Q: How does the starting nanobody sit on its target, a bacterial NUDIX hydrolase?

Target sequence: MLREISAGAVVVRKAPNGWEMAVIEPQREAHDSGKAAQSDKKRQKQVLALPKGLVDPGEKPEETALREVREETGISGVKLAKLTDIKYMYVRTWGDNQRVFKIVSFYLLRYESGEIDEIAQDMRIEVTRALWIPLGGAERKLAYRGERDVVRLAQKYLESHPQEAH

Starting nanobody: QVQLQESGGGLVQAGGSLRLSCAASGFIRIFQFIGWYRQAPGKEREFVAAIINNRITEYADSVKGRFTISRDNAKNTVYLQMNSLKPEDTAVYYCAAERHRDGIEKEYWGQGTQVTVSS

Backbone model:
Amino acid sequence: MLREISAGAVVVRKAPNGWEMAVIEPQREAHDSGKAAQSDKKRQKQVLALPKGLVDPGEKPEETALREVREETGISGVKLAKLTDIKYMYVRTWGDNQRVFKIVSFYLLRYESGEIDEIAQDMRIEVTRALWIPLGGAERKLAYRGERDVVRLAQKYLESHPQEAH
Amino acid sequence: QVQLQESGGGLVQAGGSLRLSCAASGFIRIFQFIGWYRQAPGKEREFVAAIINNRITEYADSVKGRFTISRDNAKNTVYLQMNSLKPEDTAVYYCAAERHRDGIEKEYWGQGTQVTVSS
């Protein structure tokens, strides 16, 4: 069984009307044949997700989270906390049907610099765009249950650390 | 619409060397698998070498010690250095990659480059 280690982040900034968080719209190719046939193929709704990617050799997961945020959103942040690990299994359905155990470590980052959606053209084949959304209720806008849970942890952290609002 | 483009194939005498390149139109660090397969006439496509999860290199037994896979993330290119070539290495070599994100798995294939090893 293969192990796959990734890291990602909730990046927050304080705006006049409350906290906002960065999200991405992943590129979804029309070529969803076979594998996604039993999923949400009839929905044309926008899919929002957290920035994340594979941990490279020599990186700690928190370094990966910082790098993936820069690459997928164009912004930079500083770590406030580790939020949680999301774990699941999937089966590679092309090739040998090998089982993969995936771990995604999620961190809370405070926005520091950069313009959202200023990303390299090479990244556009993976990310259609990046944007800020209000943090309140943001979990309901995300496509994936584990990422909704991560956002709830971020909301709880900020509520218990009001000093971060300054 | 990731595109993979192989180059570097050709004709070489036994004992010689070639280096294949696979240029990707996007970041190669996003792939859970990127590497090489080959197919000789009348045979099934077979695995040659790969980089898995950006860290593990794997090789088919028939090429271990002779072939080396490497990558250059800045150029979004994967290389296959082939040394001590044998006639049985004659095949079309394909670059292949696998991407998994958010429950969706996709595979990508290049068009192939011919390697011919003469006696």

A: All structures and binding outcomes here are computed, not measured. Numbering runs sequentially along each chain, without an antibody scheme. CDR1 lies against an acidic patch that includes target E71, D122 and E126, while CDR2 meets target E4 and D56. CDR3 spans the target's Y88 to W94 stretch and reaches target K52, E147 and E29.

Q: What happens with the binder edits R55K and D102P?

A: Predicted affinity falls sharply. Originally, binder R55 rests on target P57, and binder D102 forms a salt bridge with target K52 and packs against Y144. The candidate cannot be placed reliably, so its contacts are unknown. Proline may distort CDR3, but neither edit is tested alone.

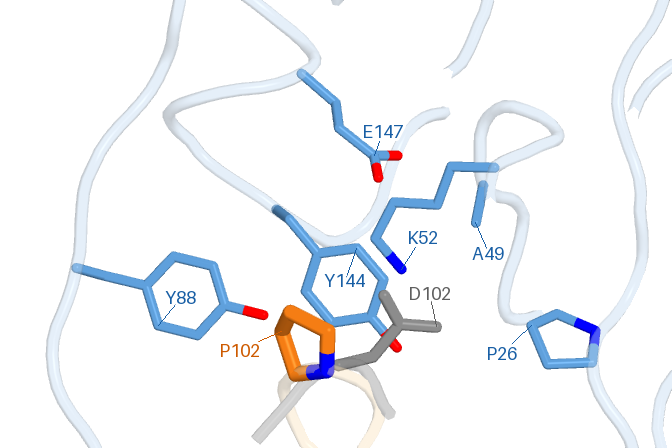
D102P is shown with the old side chain gray, the new one orange, and target residues including K52, Y144 and E147 blue. The close-ups each come from a single predicted structure, whose polar contacts are dashed; only those that persist from model to model count as bonds in the text.

Q: And F31L with D102E?

A: This candidate ranks far lower than the start. Binder F31 only grazes target L54 beforehand, and glutamate keeps the charge of binder D102 while adding length. With no dependable bound structure, the contacts cannot explain the loss.

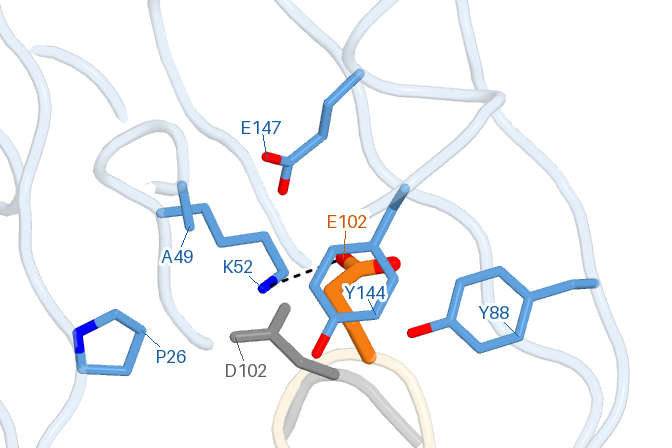
D102E is shown with target K52, Y144 and E147.

Q: How do G26M and H100Y fare?

A: They are predicted to weaken binding, so the start remains the best design so far. Methionine packs against target I125 and E126, where glycine made little contact, and tyrosine lies on target Y88 and Y90 as histidine did. Elsewhere, binder R55 leaves target P57 and binder N76 loses its hydrogen bond to target D122, which may outweigh the added packing.

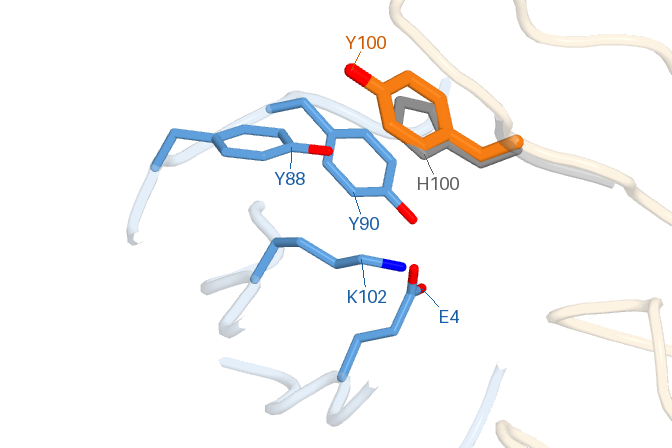
H100Y is shown with target Y88 and Y90.

Q: What about I30R and E105Q?

A: Predicted affinity rises, and both edits carry forward. Binder I30 simply rested against target E126, whereas arginine forms salt bridges with target E68, E71, E72 and E126 and packs against M123. A long, positive side chain plausibly suits this acidic cluster. At binder position 105, glutamine trades contacts with target R92 and T93 for packing on Y90 and a hydrogen bond to the V91 backbone. The binder also gains hydrogen bonds to target W94 and E29, so the credit cannot go to arginine alone.

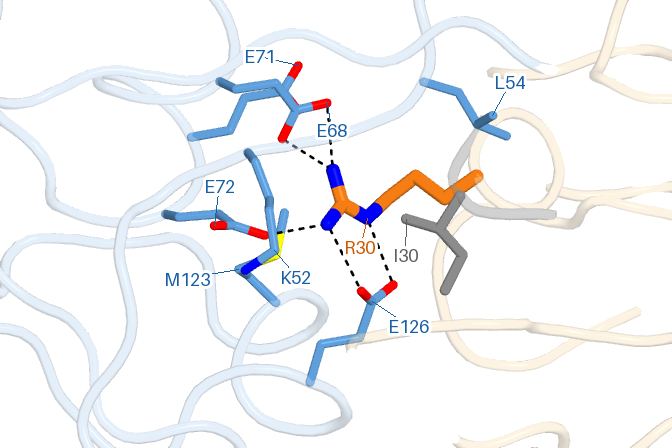
I30R is shown with target E68, E71, E72, M123 and E126.

Q: What do R101D and E107L do to that design?

A: The pair is computed to be unfavorable. Binder R101 sits near the like charge of target K52 but forms salt bridges with target E72 and E126. Aspartate pairs with that lysine and gives up both glutamates. Leucine loses binder E107's hydrogen bond to target T93 and its packing on W94. The new salt bridge apparently does not repay these losses.

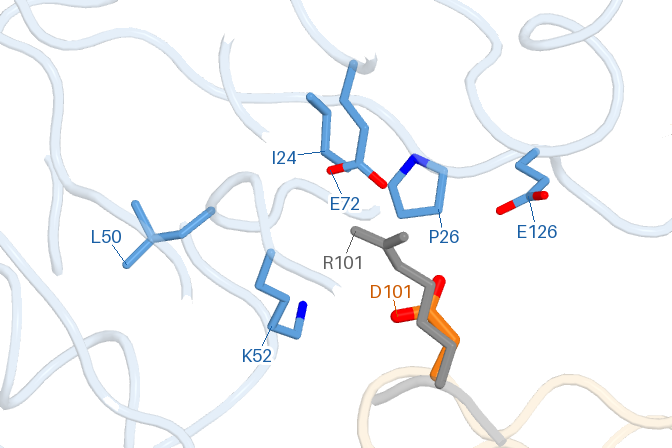
R101D is shown with target K52, E72 and E126.

Q: How about Q32N with Q105E?

A: Predicted affinity is lower. The shorter binder N32 keeps a hydrogen bond to target E4 but no longer packs against it. Glutamate at binder position 105 bonds to target T93 in place of V91, and the binder's A97 backbone loses its bond to target W94. Either edit could be responsible.

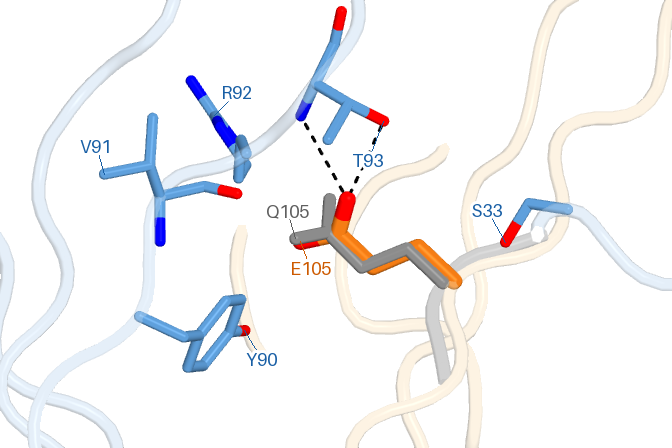
Q105E is shown with target Y90, V91, R92 and T93.

Q: What comes of A96V and I104Y?

A: Predicted affinity is essentially unchanged, and neither edit is kept. Tyrosine reaches target R28, where binder I104 had no stable contact, but valine loses binder A96's packing on target W94. Other contacts with that tryptophan also disappear, so gains and losses may cancel.

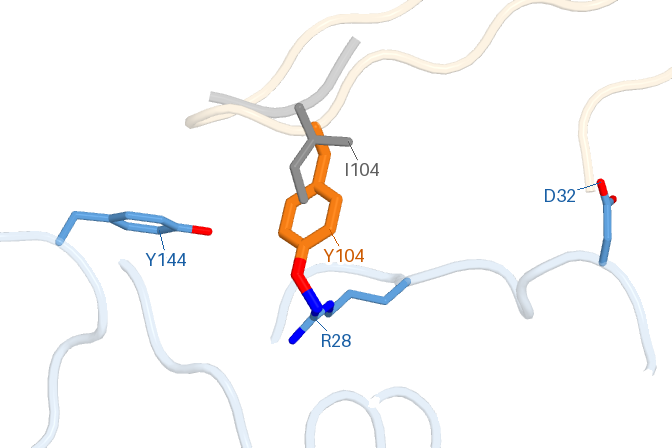
I104Y is shown with target R28, D32 and Y144.

Q: And R101T together with D102R?

A: The candidate ranks lower than the best design so far. Binder R102 forms a salt bridge with target E147 and bonds to the L50 backbone, but puts a positive charge beside target K52, aspartate's former partner. Threonine hardly reaches the target, giving up binder R101's salt bridges to target E72 and E126. The arginine seems better placed at 101.

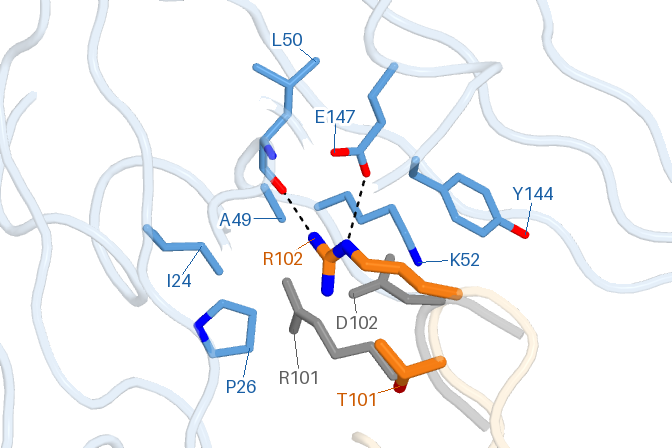
R101T and D102R are shown with target K52, E72, E126 and E147.

Q: What is the result of D102N and K106R?

A: They are predicted to strengthen binding, making this the best design so far. Binder D102 attracted target K52 but sat near the negative target E147. Neutral asparagine hydrogen-bonds to both and stays against Y144, which probably relieves repulsion. Binder K106 only packed against target E29 and D32, while arginine adds salt bridges to both and a hydrogen bond to the target's Q27 backbone. Both changes look useful, though their shares are unknown.

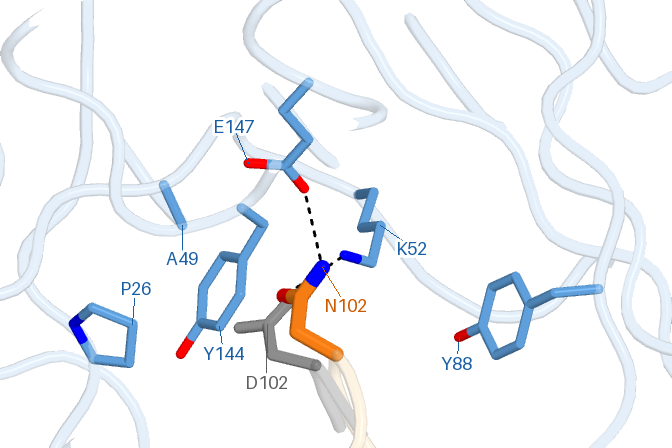
D102N is shown with target K52, Y144 and E147.

Q: Where do E98L and R99L lead?

A: Predicted affinity is far lower. Binder L98 still lies against target R92 and W94 but loses glutamate's hydrogen bond to the T93 backbone. Binder L99 touches target E126 without arginine's salt bridge. Nonpolar contact appears a poor substitute for these polar interactions.

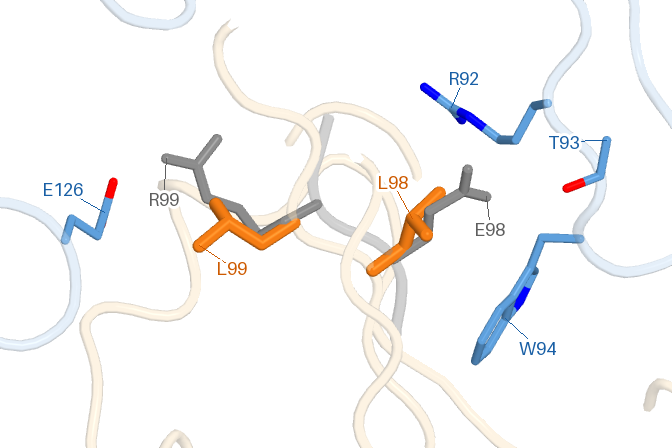
E98L and R99L are shown with target R92, T93, W94 and E126.

Q: What if Q32N is paired with N53Y?

A: The candidate ranks about level and is not carried forward. Binder N32 again keeps its hydrogen bond to target E4 and loses its packing. Tyrosine gives up binder N53's bond to the target's R3 backbone but bonds to E4, which looks like an even exchange.

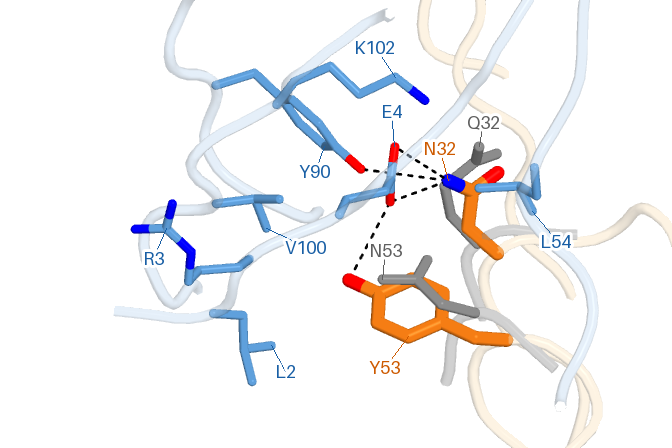
Q32N and N53Y are shown with target R3, E4 and L54.

Q: And N53Y with H100V?

A: Predicted affinity holds roughly steady, so the best design so far stands. Tyrosine bonds to target E4 and also packs against L54. Valine keeps binder H100's contact with target Y90 but loses Y88, and binder N54 loses its bond to target D56. Both edited positions seem to have some latitude, at least in combination.

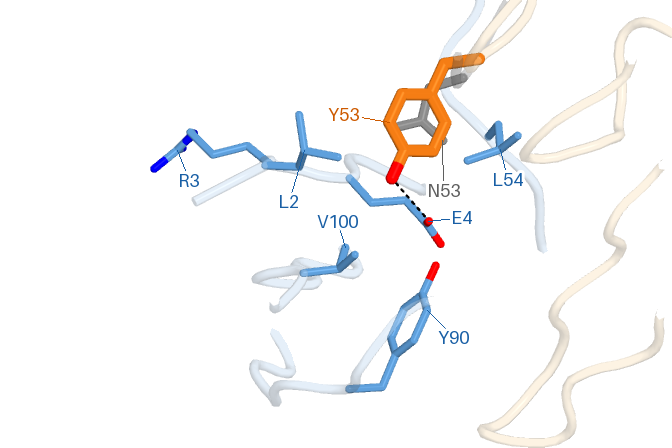
N53Y is shown with target R3, E4 and L54.

Q: How do N102L and Y108K compare?

A: They are computed to be strongly unfavorable. Leucine packs against target A49 and Y144 but cannot make binder N102's hydrogen bonds to target K52 and E147. Lysine gains a salt bridge to target E29 but loses binder Y108's packing on target E29 and H31. A nonpolar group between two charges could be costly, as could losing the ring.

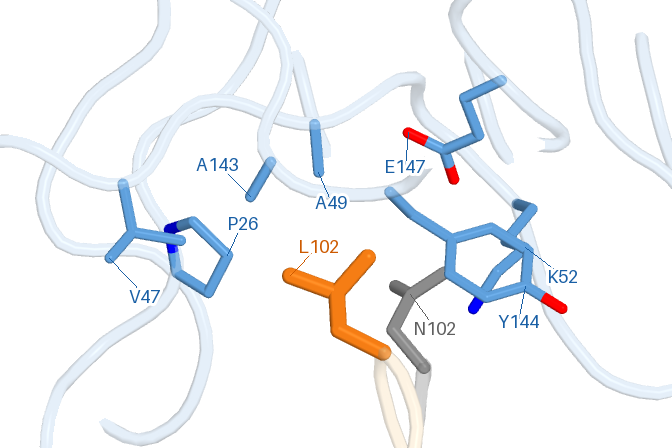
N102L is shown with target A49, K52, Y144 and E147.

Q: What about G26K and G103N?

A: Predicted affinity falls steeply. Binder G26 only skimmed target I125, while lysine packs there and pairs with target E126. However, binder Q1 and V2 lose their contacts with target E29, H31 and I125. Binder G103 brushes the target's S33 to A37 stretch and Y88, whereas asparagine only brushes Y144. The glycines may provide room or backbone flexibility, though the contacts do not establish that.

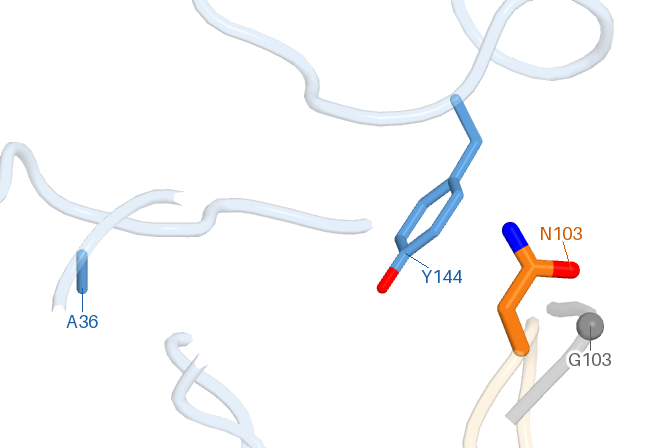
G103N is shown with target A36 and Y144.

Q: What happens with I52M and A97D?

A: The pair is predicted to weaken binding greatly. Methionine loosens binder I52's packing on target L2, and aspartate loses binder A97's backbone hydrogen bond to target W94. The whole nanobody shifts, and binder F27 and N53 lose contacts too. A larger, charged residue at the base of CDR3 may disturb the loop, but its effect is not isolated.

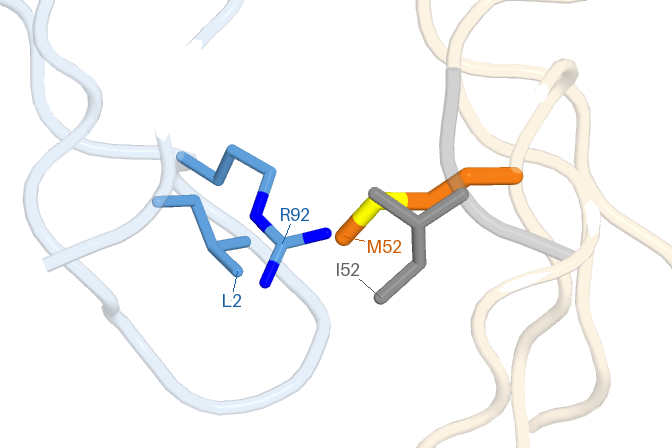
I52M is shown with target L2 and R92.

Q: Which design is best overall?

A: The one carrying I30R, D102N, E105Q and K106R. Its predicted affinity is far higher than the start's, although the modelled interface is only moderately confident.

Final sequence: QVQLQESGGGLVQAGGSLRLSCAASGFIRRFQFIGWYRQAPGKEREFVAAIINNRITEYADSVKGRFTISRDNAKNTVYLQMNSLKPEDTAVYYCAAERHRNGIQREYWGQGTQVTVSS

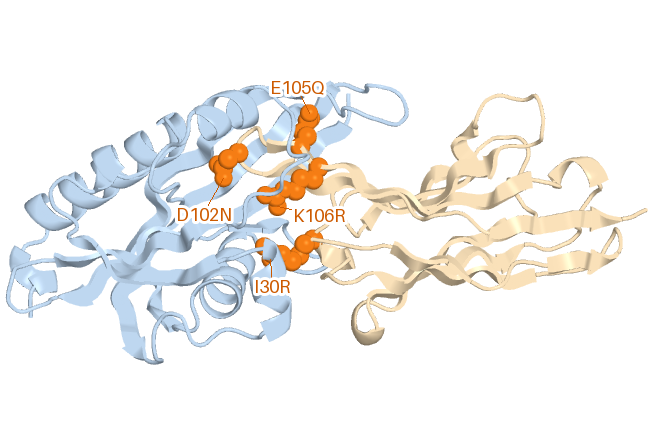
The final complex is shown with the target pale blue, the binder pale orange, and side chains that differ from the start as orange spheres.

Q: So what does this target want from a binder?

A: The predictions favor arginine facing two acidic regions: binder R30, R99 and R101 at the cluster of target E68, E71, E72 and E126, and binder R106 at target E29 and D32. Between target K52 and E147, they favor a small, neutral hydrogen-bonding residue, asparagine at binder position 102.

Target W94 gathers packing from binder F33, Y37, A96, E98, E107 and W109, plus a backbone bond from binder A97. The favored design also has binder Q105 bonding to the target's V91 backbone and an aromatic Y108 against target E29 and H31. Binder positions 53 and 100 appear more tolerant.

Because edits come in pairs, advice on any single position is an inference. With that caution, the predictions disfavor leucine in place of the polar CDR3 contacts, removing the arginine at 101, and putting proline, leucine or a long charged residue at 102. They also favor keeping binder positions 26, 97 and 103 small.